# Fitting a nanobody to a charged surface of Thermotoga maritima glucokinase

A protein surface rich in lysine, arginine and carboxylates poses a chemical problem: its side chains are already well solvated, and a binder must replace the water it displaces with equally good partners. This nanobody faced such a site, formed by helices and loops of Thermotoga maritima glucokinase. All structures and binding effects were computed with a model, and none was measured.

Target sequence: MPKLKLIGVDLGGTTFSVGLVSEDGKILKKVTRDTLVENGKEDVIRRIAETILEVSDGEEAPYVGIGSPGSIDRENGIVRFSPNFPDWHNVPLTDELAKRTGKKVFLENDANAFVLGEKWFGAGRGHDHIVALTLGTGIGGGVVTHGYLLTGRDGIGAELGHVVVEPNGPMCNCGTRGCLEAVASATAIRRFLREGYKKYHSSLVYKLAGSPEKADAKHLFDAARQGDRFALMIRDRVVDALARAVAGYIHIFNPEIVIIGGGISRAGEILFGPLREKVVDYIMPSFVGTYEVVASPLVEDAGILGAASIIKERIGG

Starting nanobody: EVQLVESGGGLVQPGGSLRLSCAASGFTFSWYDMYWVRQAPGKGLEWVSEISTDSGYTKYPDSVKGRFTISRDNAKNTLYLQMNSLRPEDTAVYYCARESYDESSGEYTFDYRGQGTLVTVSS

Numbering is sequential along each chain and follows no antibody scheme. Initially, binder Asp33, Glu50 and Glu99 formed salt bridges with target Lys199, to which binder Tyr35 also hydrogen-bonded. Binder Trp31 lay against target Glu166, Asp236, Arg237 and Asp240. Each step mutated the template, meaning the best design up to that point.

## 1. T53W

Binder Thr53, in CDR2, rested against target Met233. Predicted affinity fell when it became tryptophan, and the template was retained. The mutant could not be placed reliably, possibly because the rigid indole was too bulky for this position.

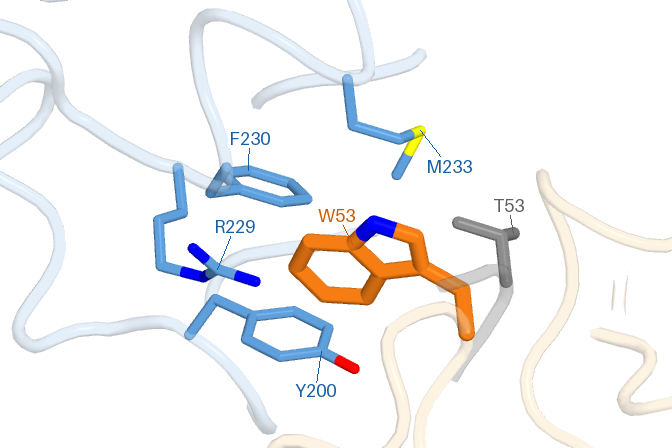
T53W with target Tyr200, Arg229, Phe230 and Met233, showing the old side chain in gray, the new one in orange and target residues in blue. These views use one predicted model apiece and draw its polar contacts as dashes; the discussion ignores those that don't recur across predictions.

## 2. D33R + D54V + Y101H

In CDR1, Asp33 paired with target Lys199, while CDR2 Asp54 grazed target Arg229 and Met233, and CDR3 Tyr101 lay against target Glu195. The combination caused a large fall in predicted affinity and was discarded. No dependable binding geometry emerged. Placing arginine opposite Lys199 was a plausible cause, although the other mutations may have contributed.

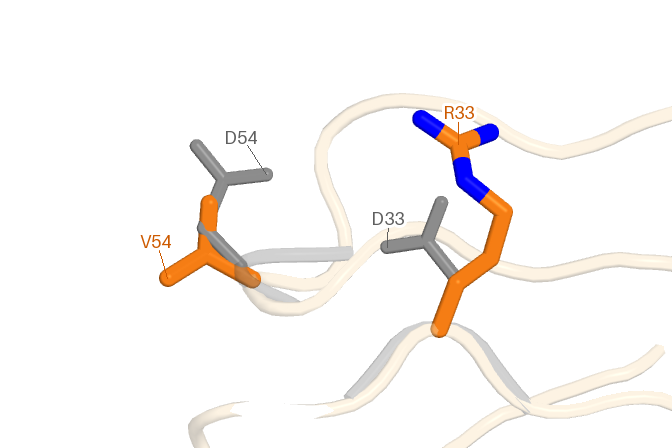
D33R + D54V, with the old binder laid onto the new pose and no target residue near enough to draw.

## 3. S30R + T53I + S100D

Neither CDR1 Ser30 nor CDR3 Ser100 had a persistent partner, whereas binder Thr53 contacted target Met233. Predicted affinity rose sharply, making this design the template.

Binder Ile53 kept the Met233 contact, Asp100 remained unengaged, and Arg30 lay near the similarly charged target Lys278. These contacts did not explain the rise, and no single mutation could be credited.

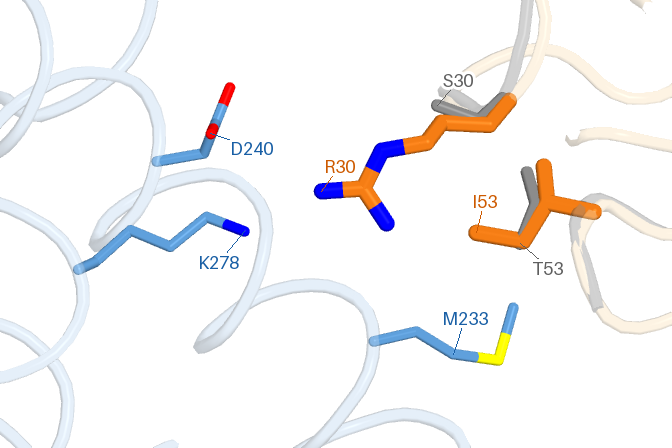
S30R + T53I with target Met233, Asp240 and Lys278.

## 4. I53T + S55E

Within CDR2, Ile53 leaned on target Met233 and Ser55 made no lasting contact. Predicted affinity was essentially unchanged, so the template stood. Binder Thr53 still met Met233, Glu55 found no partner, and Tyr32 gained a hydrogen bond to target Arg237. This suggested that isoleucine had not been essential to the preceding rise.

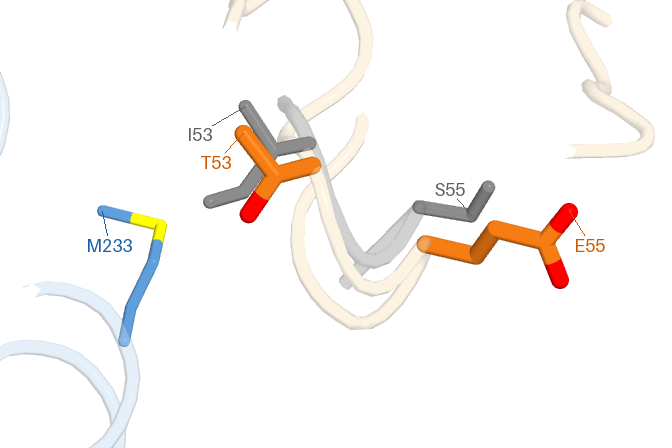
I53T + S55E with target Met233.

## 5. I53T + S104E + S105T

The reversion of binder Ile53, beside target Met233, was here combined with mutations of two CDR3 serines that lacked stable contacts. Predicted affinity held level, and the mutations were not kept.

Binder Thr53 only brushed Met233, and Glu104 and Thr105 stayed free. Elsewhere, binder Asp54 settled against target Arg229 and binder Glu107 paired with target Lys198, without evident net benefit.

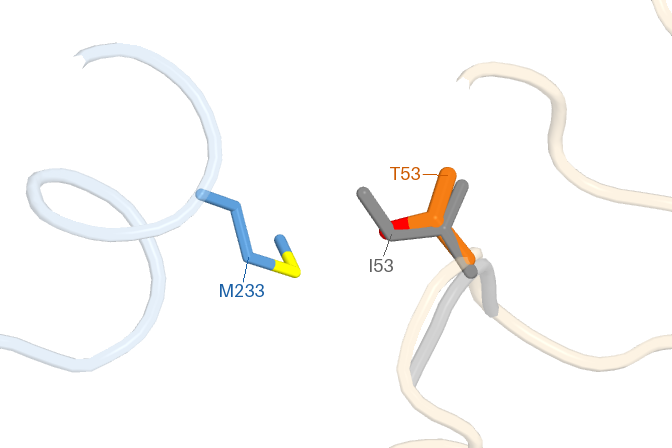
I53T with target Met233.

## 6. D100W

Binder Asp100 had no regular contact with the target. Tryptophan brought a slight fall in predicted affinity and was not adopted. Its ring lay against target Arg177, and binder Arg98 no longer sat close to that positive charge. Both changes looked favorable, so the contacts left the fall unexplained.

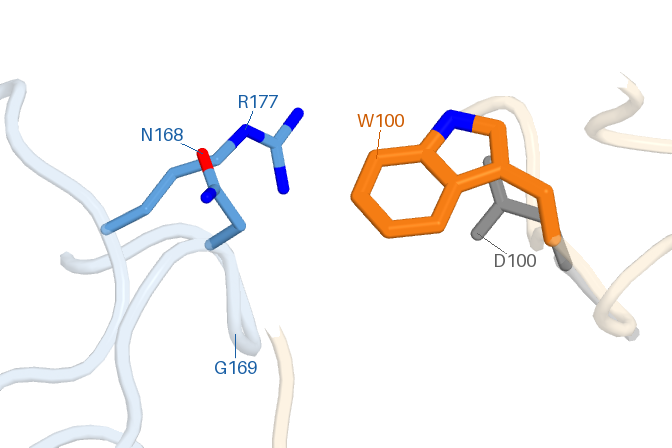
D100W with target Asn168, Gly169 and Arg177.

## 7. I53T + Y101W

Binder Ile53 and Tyr101 touched target Met233 and Glu195, respectively. Mutating both made little difference to predicted affinity, and the template remained.

Both contacts survived, with Trp101 adding a hydrogen bond to Glu195. Binder Tyr32 also hydrogen-bonded to target Glu166 and Arg237, and binder Asp100 formed a salt bridge with target Arg177. These polar interactions may have only repaid the cost of displacing water.

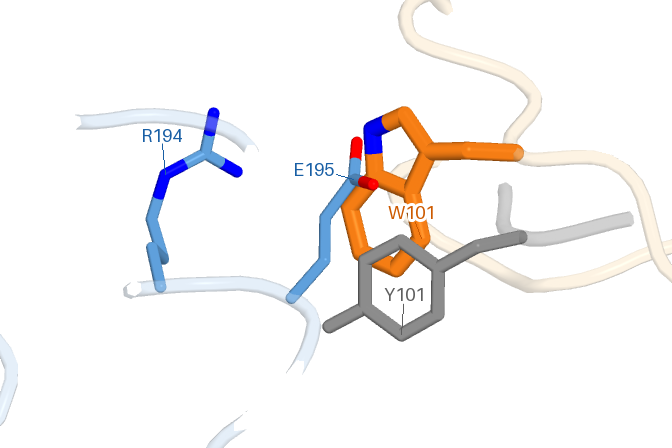
Y101W with target Arg194 and Glu195.

## 8. T28I + Y57H + K59E

CDR1 Thr28 skimmed target Glu166 and Pro167, while CDR2 Tyr57 and Lys59 had no consistent partners. A slight rise in predicted affinity made this mutant the template.

Binder Ile28 now sat firmly against Glu166 and Pro167, His57 just reached target Tyr200, and Glu59 remained unengaged. Binder Tyr32 gained a hydrogen bond to target Arg237, and binder Glu107 a salt bridge to target Lys198. Nonpolar contact between isoleucine and the proline ring may have helped, but T28I was not tested alone.

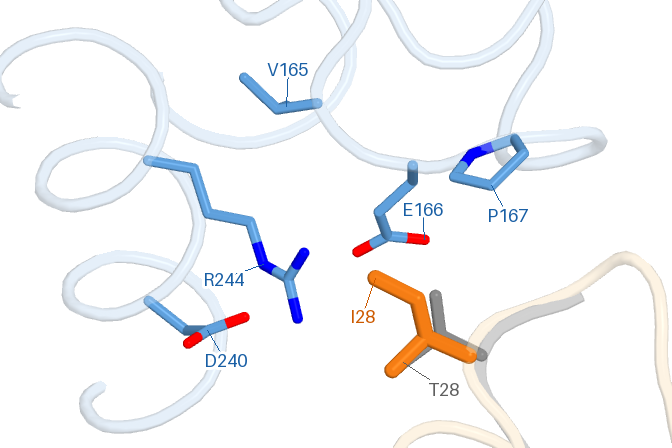
T28I with target Val165, Glu166, Pro167, Asp240 and Arg244.

## 9. H57Y + D100E + Y112H

Binder His57 and CDR3 Tyr112 made marginal contacts with target Tyr200 and Arg177, respectively, and binder Asp100 had no steady partner. Predicted affinity scarcely moved, leaving the template in place.

Binder Tyr57 and His112 were unengaged, but the longer Glu100 formed a salt bridge with target Arg177, as did binder Glu103 with target Arg194. Such ion pairs were perhaps too exposed to contribute much.

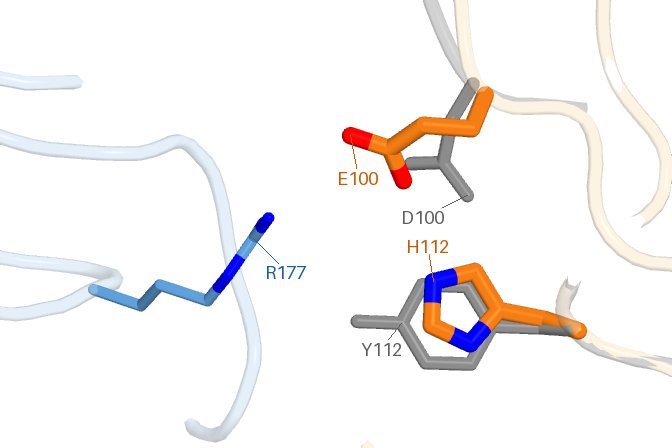
D100E + Y112H with target Arg177.

## 10. I53M + Y112H

Binder Ile53 abutted target Met233, and binder Tyr112 lightly touched target Arg177. Predicted affinity rose slightly, and both mutations entered the template.

Binder Met53 maintained the Met233 contact, His112 had no stable partner, and Glu107 lost its salt bridge to target Lys198. Flexible methionine may have fitted its neighbor better. The presence of Y112H in neutral step 9 was consistent with that reading, although neither mutation was isolated.

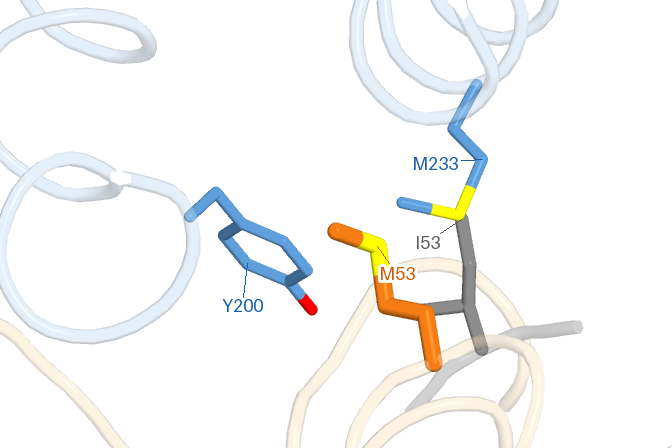
I53M with target Tyr200 and Met233.

## 11. D33E

By now, binder Asp33 both paired with target Lys199 and hydrogen-bonded to target Tyr200. Lengthening it left predicted affinity about the same, and the template kept aspartate.

Glu33 preserved both interactions and pressed against both residues. Hydrogen bonds appeared from binder Tyr32 to target Glu166 and from the binder Gly56 backbone to target Arg229, while binder Ser52 lost contact with Tyr200. The negative charge probably mattered more than its exact reach.

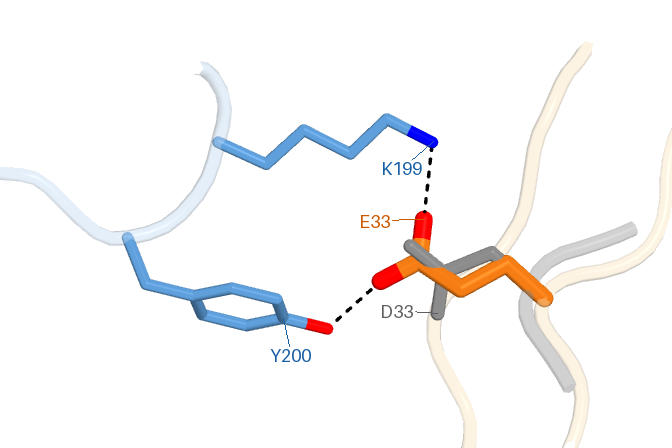
D33E with target Lys199 and Tyr200.

## 12. M53L + H57Y + D100E

In the template, Met53 contacted target Met233, His57 grazed target Lys199, and Asp100 was unpaired. No appreciable change in predicted affinity followed, and the mutations were set aside.

Binder Leu53 retained the Met233 contact, Tyr57 and Tyr108 lay against Lys199, and Glu100 stayed free. Binder Glu107 regained target Lys198, but binder Ser52 and Glu103 parted from target Tyr200 and Arg191, respectively. Leucine appeared an adequate nonpolar substitute, and the other shifts may have cancelled.

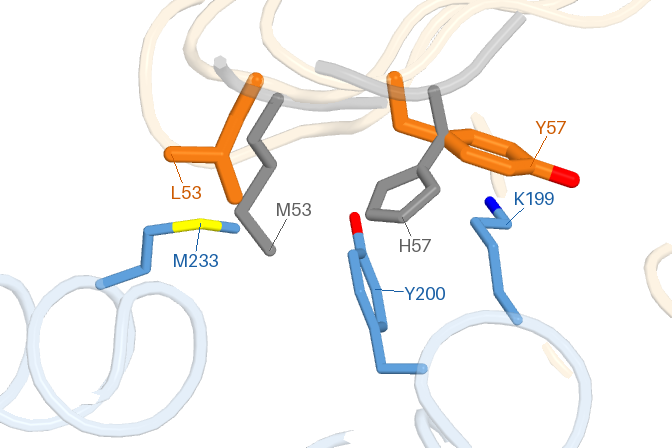
M53L + H57Y with target Lys199, Tyr200 and Met233.

## 13. W31R

Trp31 of CDR1 spanned target Asp236, Arg237 and Asp240. With arginine in its place, predicted affinity fell steeply, and the template was unchanged. The complex no longer had a reliable arrangement. Despite the nearby aspartates, this patch seemed to need a broad aromatic face, and target Arg237 may have repelled the new charge.

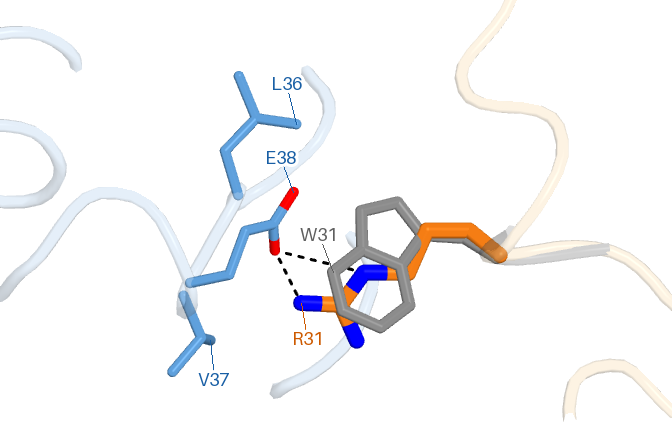
W31R, with the old binder laid onto the new pose and target Leu36, Val37 and Glu38 drawn.

## 14. M53I + H57W + D100E

Binder Met53 rested on target Met233, binder His57 just reached target Lys199, and binder Asp100 lacked a partner. Predicted affinity fell, so the mutations were dropped.

Binder Ile53 still met Met233, Trp57 brushed target Lys199 and Arg229, and Glu100 skimmed target Arg177. Binder Trp31 and the Gly56 backbone gained hydrogen bonds to target Asp240 and Arg229, respectively. However, binder Ser52, Asp54 and Glu103 lost their respective contacts with target Tyr200, Met233 and Arg191. The bulky Trp57, the loss of Met53, or both may have loosened the fit of CDR2.

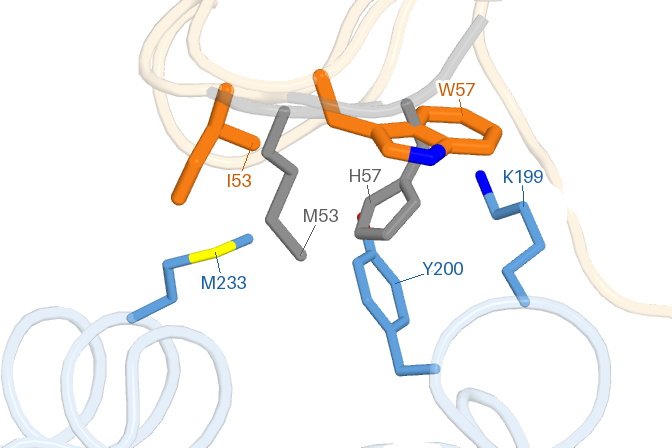
M53I + H57W with target Lys199, Tyr200 and Met233.

## What the predictions favored

The best design came from step 10 and carried T28I + S30R + T53M + Y57H + K59E + S100D + Y112H. Its predicted affinity was far above that of the starting nanobody, although its interface was modelled with only moderate confidence.

Final nanobody: EVQLVESGGGLVQPGGSLRLSCAASGFIFRWYDMYWVRQAPGKGLEWVSEISMDSGHTEYPDSVKGRFTISRDNAKNTLYLQMNSLRPEDTAVYYCAREDYDESSGEYTFDHRGQGTLVTVSS

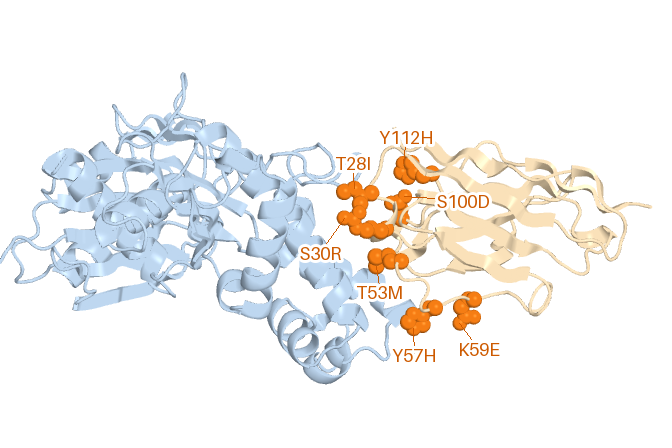
The whole final complex, with the target in pale blue, the binder in pale orange and side chains differing from the start as orange spheres.

The predictions favored two apparent anchors: a large aromatic at binder position 31 across target Asp236, Arg237 and Asp240, and carboxylates at binder positions 33 and 99 around target Lys199. Either aspartate or glutamate served at 33.

Beside target Met233, binder position 53 suited a small or medium uncharged side chain, perhaps best methionine, while binder Ile28 covered target Glu166 and Pro167. Binder Arg30 arrived with the largest rise and ultimately paired with target Asp240, despite nearby target Arg244, but its own contribution was never isolated.

Extra peripheral salt bridges and hydrogen bonds brought no consistent gain. The predictions argued against arginine at binder position 31, tryptophan at 53 and, mildly, tryptophan at 100. On the evidence of combined mutations only, they also disfavored charge reversal at 33 and tryptophan at 57.